# A Nanobody on the Helix-and-Loop Face of a CdiI Immunity Protein

The surface we care about here is built from helix and loop together. Part of it is oily and aromatic, and running alongside is a stretch rich in acidic side chains. The nanobody covers both with its three binding loops, the CDRs, plus one framework residue.

The target is a CdiI immunity protein domain-containing protein from Burkholderiaceae. Proteins of the CdiI family protect bacteria from toxins delivered by neighboring cells. Everything below, structures and binding effects alike, was computed rather than measured at the bench.

Target sequence: MHPNESALNSPSEKEAGLNSDNLPWIHSFETYVDFISYVLLSAPDDFPYEDFLRDDQQMNLDKAFDELRNGLVFVETRVKGAEILSRLKSLLDDSFLAYQEGNESTAAHLLQDFEAAVLRASR

Starting nanobody sequence: QVQLQESGGGLVQAGGSLRLSCAVSGSPLILFTMDWYRQAPGKQRELVASLPPFGFTNYADSVKGRFTITRDNAKNTVYLQMNSLKPEDTAVYYCHALRPRTRRQPESADYWGQGTQVTVSS

Folding the sequences together gives this model.
Amino acid sequence: MHPNESALNSPSEKEAGLNSDNLPWIHSFETYVDFISYVLLSAPDDFPYEDFLRDDQQMNLDKAFDELRNGLVFVETRVKGAEILSRLKSLLDDSFLAYQEGNESTAAHLLQDFEAAVLRASR
Amino acid sequence: QVQLQESGGGLVQAGGSLRLSCAVSGSPLILFTMDWYRQAPGKQRELVASLPPFGFTNYADSVKGRFTITRDNAKNTVYLQMNSLKPEDTAVYYCHALRPRTRRQPESADYWGQGTQVTVSS
């Protein structure tokens, strides 16, 4: 097994530290889009356990959807109009509710619709 | 089955550039920490660059400022852009993926490519 914590000397050890408190999930539009895919593959209850995070920092369904909602700031600058943002928020809320109700196929389709809408709006 | 296939190696003169690719099949790239390692003849394999799913990249001191690791999740491919190449960069370069534990797969796993030769001549 090759641990991720080798004797690697990073270009900016102070800035690139592997402290779990300093590793944001979403920090750009590109990582937001990647995170949507991550959630599609992991929800509702199969999120990867990340060794660089404490147990109380591990991703779960609730946190994932909080991150998706909060990350809309990275989408806002690319969308034209409050109606599109309102639709995006509704898709997330509906998908979350469907996951909580055990309707995983419906929830995933709604999240896929969300992904498509985000990508379309960014053109 | 997860498989990693490197490409883009070859012979290049010092000061030149190469871009290595690592195509991942069998699983989405976004689930892995992706690394590049290299091994020169008679030396131990060393970590060159590391790209976790979310977070900052890390580089070996010997390549800082010259090499850049990136990923394209849509193509399920990770890249190593190597600029300002030096003869000491000559090595076999290996792609490596670490899949973390999940509830359904409670043991982590790591996967290695076959390697691609990079030779930098003076």
């Amino acid at each position: 097994m090759h641990p991720n914590e080798s004797a690697l000397n990073s270009p900016s050890e102070k800035e690139a530290g592997l402290n779990s408190d300093n590793l944001p999930w979403i920090h750009s539009f590109e990582t937001y889009v990647d995170f949507i895919s991550y959630v599609l593959l992991s929800a509702p209850d199969d999120f990867p356990y990340e060794d660089f995070l404490r147990d109380d920092q591990q991703m779960n369904l609730d946190k994932a959807f909080d991150e998706l909602r909060n990350g809309l700031v990275f989408v806002e600058t690319r969308v034209k109009g409050a109606e599109i943002l309102s639709r995006l928020k509704s898709l997330l809320d509906d998908s979350f509710l469907a996951y909580q109700e055990g309707n995983e196929s419906t929830a995933a389709h709604l999240l896929q619709d969300f992904e498509a809408a985000v990508l379309r709006a960014s053109r | 089955q997860v498989q990693l296939q490197e490409s883009g190696g070859g012979l290049v003169q010092a000061g030149g550039s190469l871009r290595l690719s690592c195509a991942v099949s069998g699983s989405p790239l976004i689930l892995f920490t992706m690394d590049w390692y290299r091994q020169a003849p008679g030396k131990q394999r060393e970590l060159v660059a590391s790209l976790p799913p979310f977070g900052f990249t890390n580089y070996a001191d010997s390549v800082k400022g010259r090499f850049t690791i990136t990923r394209d999740n849509a193509k399920n491919t990770v890249y190593l852009q190597m600029n300002s190449l030096k003869p000491e960069d000559t090595a076999v370069y290996y792609c490596h993926a670490l899949r973390p534990r999940t509830r359904r797969q409670p043991e982590s796993a790591d996967y290695w490519g076959q390697g691609t030769q990079v030779t930098v001549s003076s």

Residues are numbered sequentially along each chain, not by an antibody scheme.

In the starting model, CDR1 placed P28 and L31 on the target's L41, and I30 on the target's D34 and Y38. CDR2 contributed F54, which sat among W25, D34, F35 and Y38. Framework N73 hydrogen-bonded to D34. CDR3 handled the acidic side: R103 and R104 formed salt bridges with D45, R101 paired with D51, T102 hydrogen-bonded to D46, and P100 rested on P48. Each variant below carried its mutation on the best design so far, which I'll call the parent.

## P53T

We began in CDR2, next door to F54. P53 had no steady contact with the target, and the mutation swapped it for a small polar threonine.

With P53T, this binder was predicted to grip the target about the same, so the parent stayed. T53 did touch the target's Y38, and the pose shifted. One small added contact was probably too little to matter.

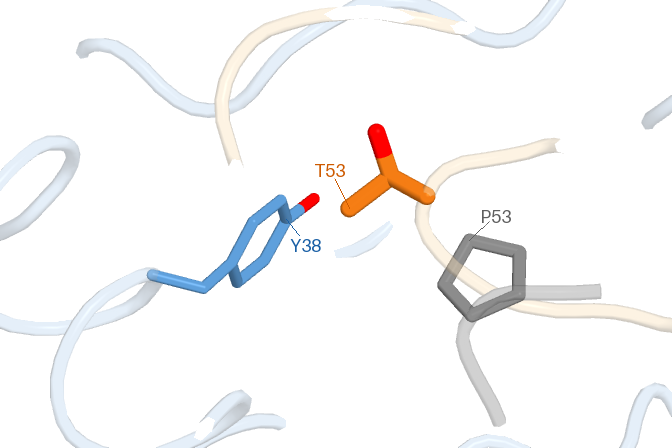
Close-up of P53T, with the old side chain in gray, the new one in orange and the target's Y38 in blue. These views use one predicted model apiece and draw its polar contacts as dashes; some don't hold up in repeat predictions, and the text doesn't count them.

## D110Q

D110 lies at the far end of CDR3 and had no steady partner on the target. Glutamine is slightly longer and removes the negative charge.

The predicted binding call for D110Q was unchanged relative to the parent, which was kept. Q110 found no steady contact either, although the pose moved. A side chain that is idle before and after would be expected to have little effect.

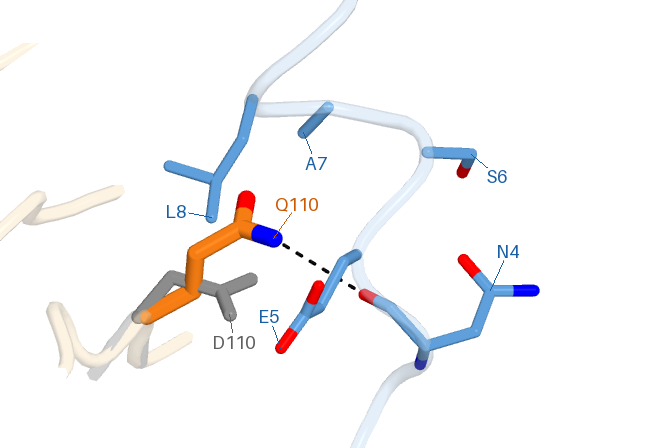
Close-up of D110Q, the old binder laid onto the new pose, with the target's N4, E5, S6, A7 and L8.

## L31T

Back to CDR1, where L31 lay against the target's L41, one oily side chain on another. Threonine is shorter and more polar.

L31T likely disfavors complex formation, according to the model: a plain loss, and the parent was retained. T31 made only marginal contact with L41. Elsewhere, the binder's F56 picked up P24 as the pose shifted. The likely reason is that threonine offers too little nonpolar surface to replace leucine.

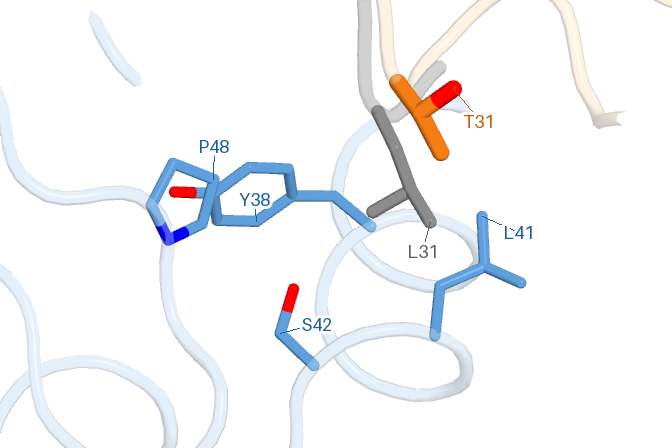
Close-up of L31T, with the target's Y38, L41, S42 and P48.

## P52K

P52, in CDR2, had no steady contact with the target. The mutation put in a long, flexible, positively charged lysine.

Should P52K be adopted, the target was predicted to be held more tightly, and this variant became the new parent. K52 now lay against the target's F52. The pose shifted too, bringing L31 onto Y38 and F56 onto both P24 and F52. The longer side chain probably helped by reaching a surface that proline had left alone.

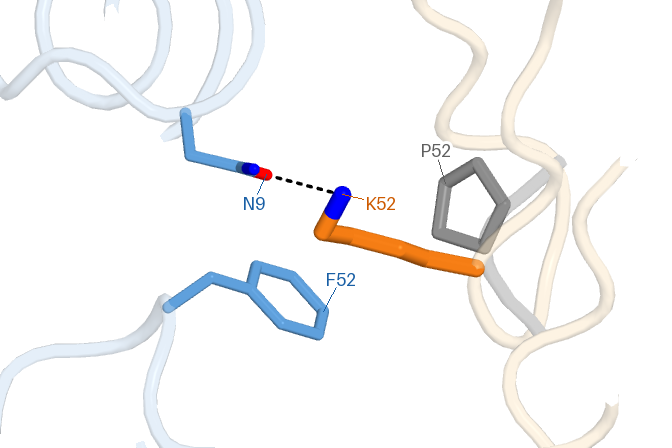
Close-up of P52K, with the target's N9 and F52.

## I30L

I30, in CDR1, was resting on the target's D34 in this parent. Leucine is the same size and just as oily, only branched differently.

With I30L, this binder was predicted to grip the target about the same, and the parent stayed in place. L30 touched S37 and Y38 as well as D34, in a shifted pose. So there were more contacts but no predicted gain, perhaps because the chemistry was so nearly alike.

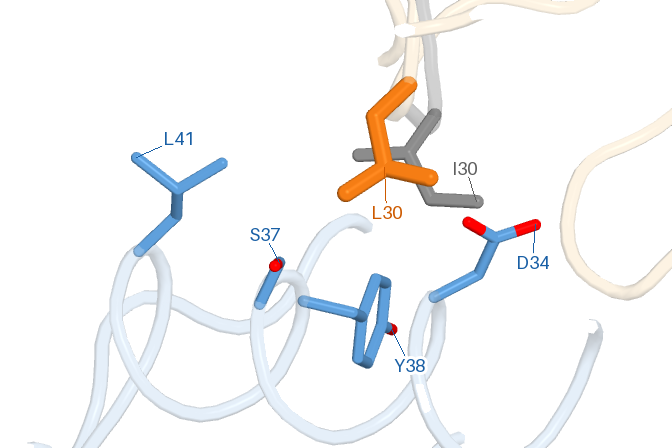
Close-up of I30L, with the target's D34, S37, Y38 and L41.

## G55Q and R101P

This variant carried two mutations. G55, in CDR2, had no steady contact. R101, in CDR3, lay on the target's Y49, shared a backbone-to-backbone hydrogen bond with it, and formed a salt bridge with D51.

The predicted binding call was improved relative to the parent, and both mutations were carried forward. Q55 reached the target's F52. P101 kept the backbone pairing with Y49 but gave up the salt bridge. F54 gained D34, while F56 lost L23 and P24. The new glutamine contact may have helped, but the two changes came together and neither can claim the credit.

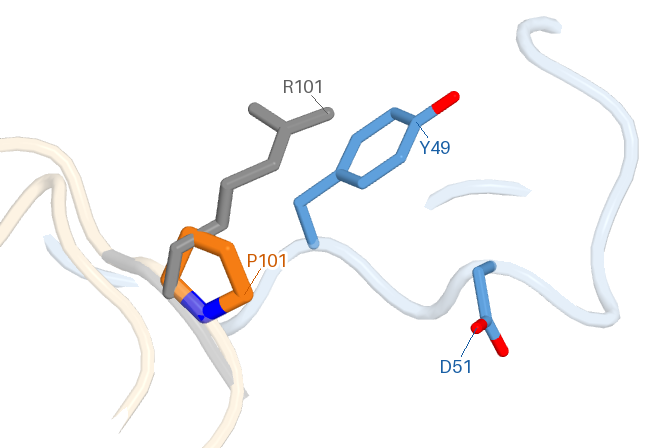
Close-up of R101P, with the target's Y49 and D51.

## F54D and R103H

Again two mutations. F54 sat among the target's W25, D34, F35 and Y38. R103, in CDR3, formed a salt bridge with D45 and hydrogen-bonded to that residue's backbone, while its own backbone hydrogen-bonded to D46.

Together, F54D and R103H likely disfavor complex formation, and by a large margin in the prediction, so the parent was kept. D54 held on to W25 alone. H103 still touched D45 and kept the backbone bond to D46, but lost the salt bridge. L31 also let go of Y38, and P100 of E50. Losing an aromatic side chain and a charge pair at once plausibly hurt, though the shares can't be separated.

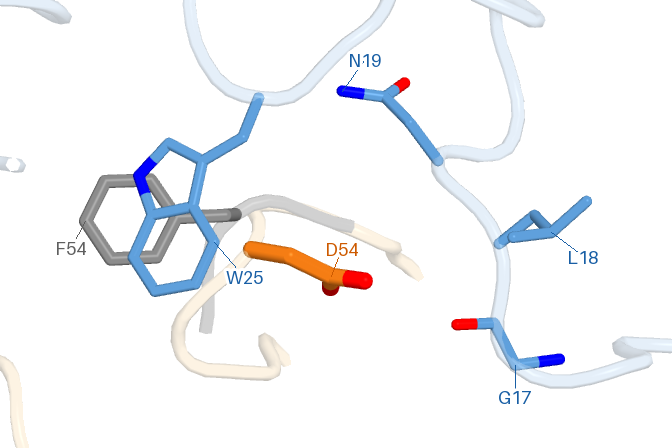
Close-up of F54D, the old binder laid onto the new pose, with the target's G17, L18, N19 and W25.

## I30D and F54W

Here I30, which touched D34, became an acidic aspartate, and F54, with its four neighbors W25, D34, F35 and Y38, became the larger aromatic tryptophan.

Should I30D and F54W be adopted, the target was predicted to be held far more weakly, and the parent remained. D30 moved onto L41. W54 kept W25 but exchanged its other neighbors for E50 and F52, and L31 met P48. A negative charge placed on an oily, partly acidic surface is one plausible culprit, but the tryptophan may share the blame.

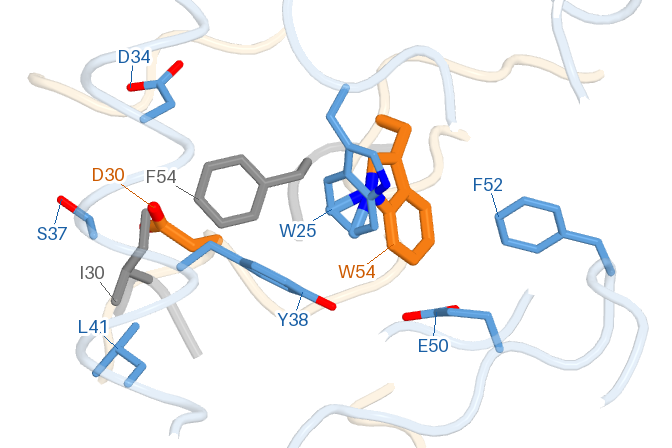
Close-up of F54W and I30D, with the target's W25, D34, S37, Y38, L41, E50 and F52.

## P28Y

P28, at the start of CDR1, rested on the target's L41. Tyrosine is bigger and aromatic, with a polar tip.

With P28Y, this binder was predicted to grip the target about the same, and the parent was unchanged. Y28 leaned on L41 just as the proline had, although the pose shifted. The unchanged contact fits the flat result.

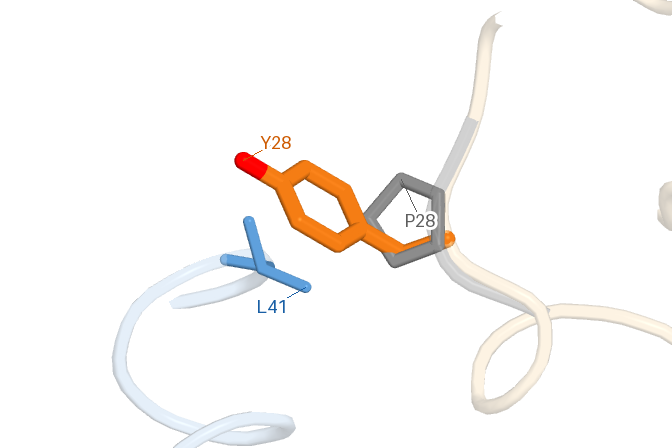
Close-up of P28Y, the old binder laid onto the new pose, with the target's L41.

## R103K

This variant changed R103 by itself. In the parent it held the target's D45 by a salt bridge and a hydrogen bond to the backbone, and its own backbone bonded to D46. Lysine keeps the positive charge.

The predicted binding call was unchanged relative to the parent, which stayed. K103 kept the salt bridge with D45 and the backbone bond to D46, but not the side chain's bond to D45's backbone. The preserved charge probably explains the tolerance.

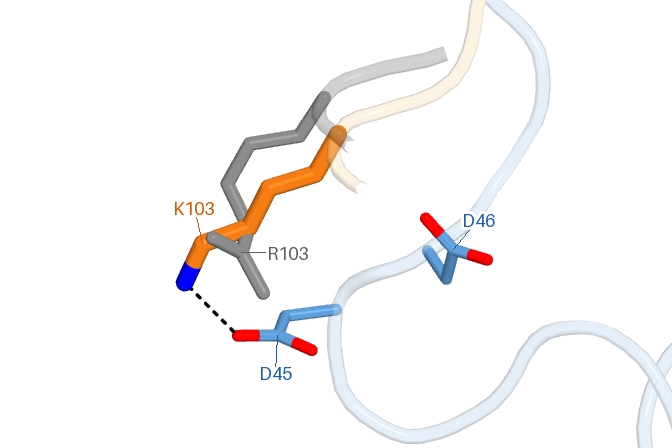
Close-up of R103K, the old binder laid onto the new pose, with the target's D45 and D46.

## F54T

Now F54 was changed alone, from a large aromatic ring to a small threonine. The ring had been touching W25, D34, F35 and Y38 on the target.

F54T likely disfavors complex formation, a plain predicted loss, and the parent was kept. T54 reached only W25. I30 gained Y38 in the shifted pose, while P100 lost E50. Threonine is probably just too small to cover what the ring had covered.

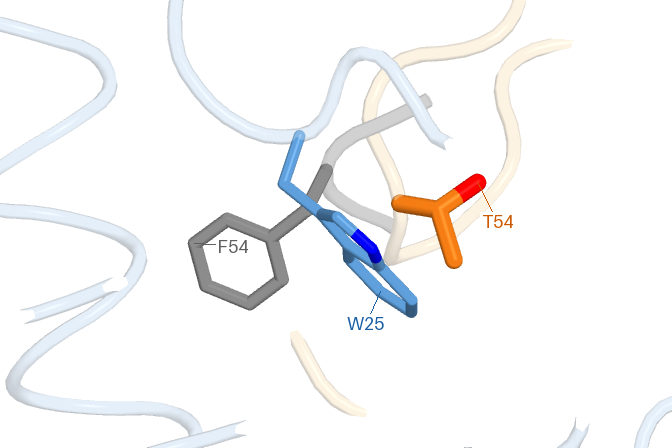
Close-up of F54T, the old binder laid onto the new pose, with the target's W25.

## R104P

R104, in CDR3, formed a salt bridge with the target's D45, lay against D46, and hydrogen-bonded to D46 through its backbone. Proline has no charge and a more restricted backbone.

Should R104P be adopted, the target was predicted to be held far more weakly, so the parent stayed. P104 still touched D46, but its salt bridge and backbone bond were gone, and R103 lost its own backbone bond to D46. Proline's poorer backbone hydrogen bonding is a likely cause.

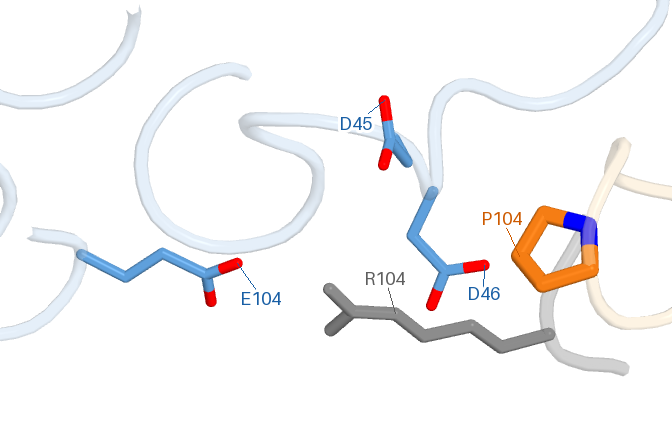
Close-up of R104P, with the target's D45, D46 and E104.

## L31R

We returned to L31, which in this parent touched the target's Y38 and L41. Arginine is longer and positively charged.

With L31R, this binder was predicted to grip the target better, and it became the new parent. R31 kept Y38 and L41 and added P48. Its side chain also formed a salt bridge with D46 and hydrogen bonds to S42 and to the backbones of L41 and D46. I30 regained Y38. A long, positive side chain likely suits this spot because it can touch the oily residues and still pair with an acidic one.

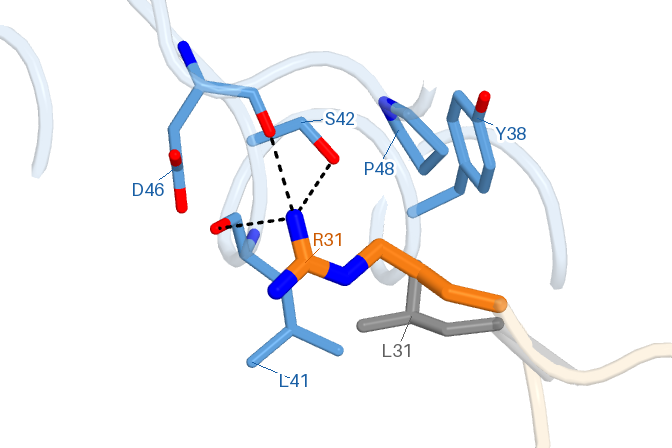
Close-up of L31R, with the target's Y38, L41, S42, D46 and P48.

## P100R

P100, in CDR3, rested on the target's P48 and E50. Arginine brought bulk and a positive charge to an acidic neighborhood.

The predicted binding call was much weakened relative to the parent, which was retained. R100 did form a salt bridge with E50, and framework R71 formed one with D34. But the pose shifted: I30 lost D34, and R31 lost Y38 and its bond to L41's backbone. The bulkier side chain may have disturbed its neighbors by more than the new charge pairs repaid.

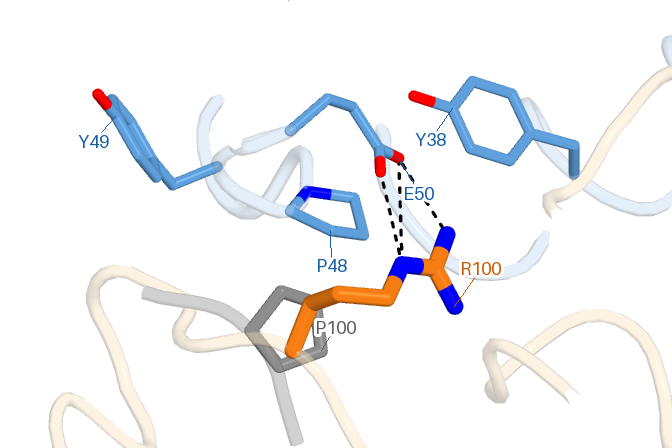
Close-up of P100R, with the target's Y38, P48, Y49 and E50.

## P101K

P101 was holding the target's Y49 through a backbone-to-backbone hydrogen bond. Lysine restored a positive charge at this position.

P101K likely leaves complex formation about unaffected, and the parent stayed. K101 kept the same backbone bond and gained no steady side-chain contact, while P100 lost E50 as the pose moved. The surviving backbone bond may be what counts here.

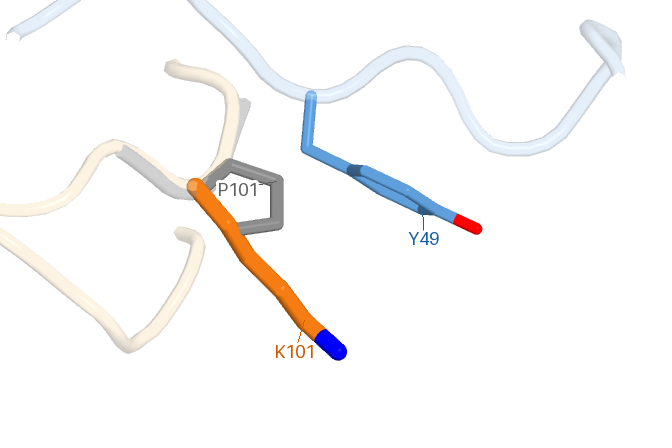
Close-up of P101K, the old binder laid onto the new pose, with the target's Y49.

## F54T, now beside R31

The same mutation was tried again in the newer parent, where F54 still touched W25, D34, F35 and Y38.

Should F54T be adopted here, the target was predicted to be held more weakly, again a plain loss, and the parent was kept. T54 kept only W25, N73 lost its packing against D34, and P100 lost E50. The earlier inference still fits: threonine is too small to fill the ring's place.

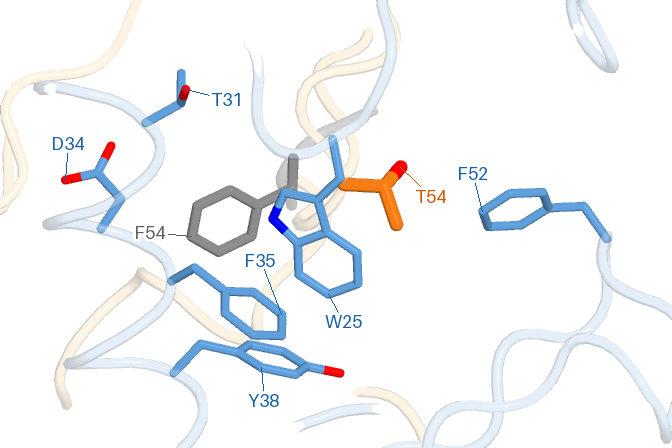
Close-up of F54T, with the target's W25, T31, D34, F35, Y38 and F52.

## R31V and F54W

This pair changed R31, with its salt bridge to D46 and its contacts to Y38, L41, S42 and P48, and F54, with its usual four neighbors.

With R31V and F54W, this binder was predicted to grip the target far worse, and the parent stayed. V31 barely reached L41. W54 kept W25, F35 and Y38 but lost D34. Valine's short, uncharged side chain is the more obvious deficit, though the tryptophan can't be cleared.

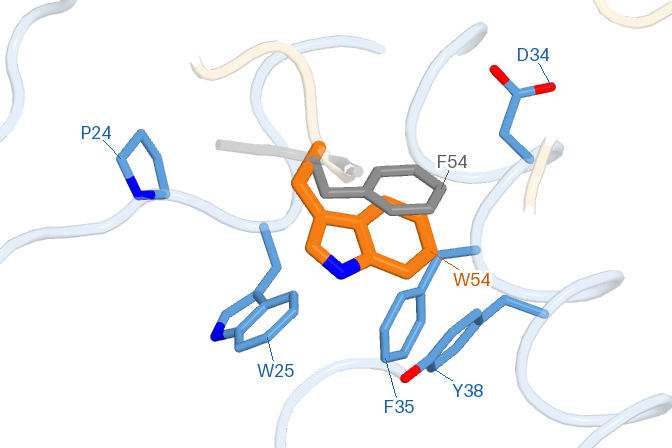
Close-up of F54W, the old binder laid onto the new pose, with the target's P24, W25, D34, F35 and Y38.

## R104N

In this parent, R104 formed its salt bridge with the target's E104, lay against D46, and kept its backbone bond to D46. Asparagine is shorter, polar and uncharged.

The predicted binding call was unchanged relative to the parent, which was kept. N104 lost the salt bridge but held the backbone bond and added a side-chain hydrogen bond to D46. R71 paired with D34, and N73 bonded to S37. Those polar contacts may have offset the lost charge.

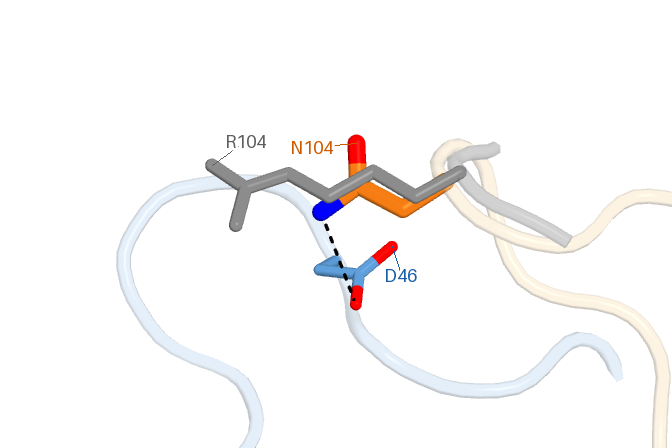
Close-up of R104N, the old binder laid onto the new pose, with the target's D46.

## The best design

The overall best was the parent carrying L31R, P52K, G55Q and R101P. It was predicted to bind far better than the starting nanobody, and its modelled interface was a confident one.

Best design sequence: QVQLQESGGGLVQAGGSLRLSCAVSGSPLIRFTMDWYRQAPGKQRELVASLKPFQFTNYADSVKGRFTITRDNAKNTVYLQMNSLKPEDTAVYYCHALRPPTRRQPESADYWGQGTQVTVSS

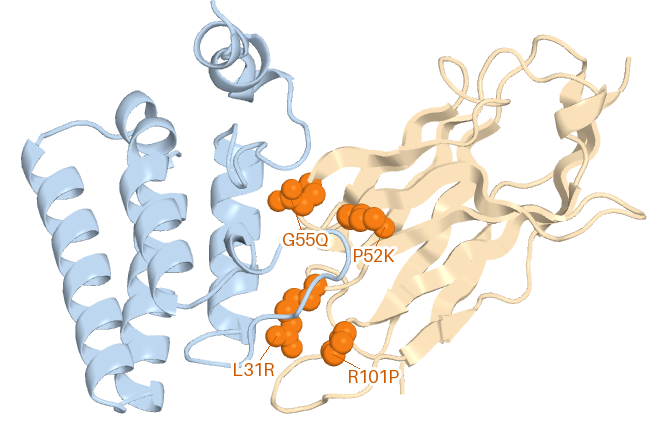
The whole final complex, target in pale blue and binder in pale orange, with the side chains that differ from the start as orange spheres.

## What this target wants from a binder

The predictions favor a binder that covers the oily patch and answers the acidic one at the same time. Position 31 did this most clearly: a long, positive arginine was favored over leucine, and leucine over threonine. Position 54 wants its phenylalanine. Threonine was predicted to be weaker twice, while aspartate and tryptophan appeared only in poor pairs, so the doubt about them remains.

Position 52 favors lysine, which can reach the target's F52. Glutamine at 55 reaches the same residue, but its value was never separated from that of R101P. At 101, proline and lysine were predicted to be about equal, and both kept the backbone bond to Y49.

Position 103 tolerates either arginine or lysine facing D45, so a positive charge is the safe choice. Position 104 accepts arginine or asparagine, both of which keep the backbone bond to D46, but proline is best avoided. Position 100 favors its compact proline over arginine, even with acidic E50 close by.

At 30, leucine does as well as isoleucine, and aspartate is a risk seen only in company. Positions 28, 53 and 110 made little difference in the single changes tried. The broader lesson is that a new salt bridge is no guarantee of a better prediction: it has to come without costing the contacts around it.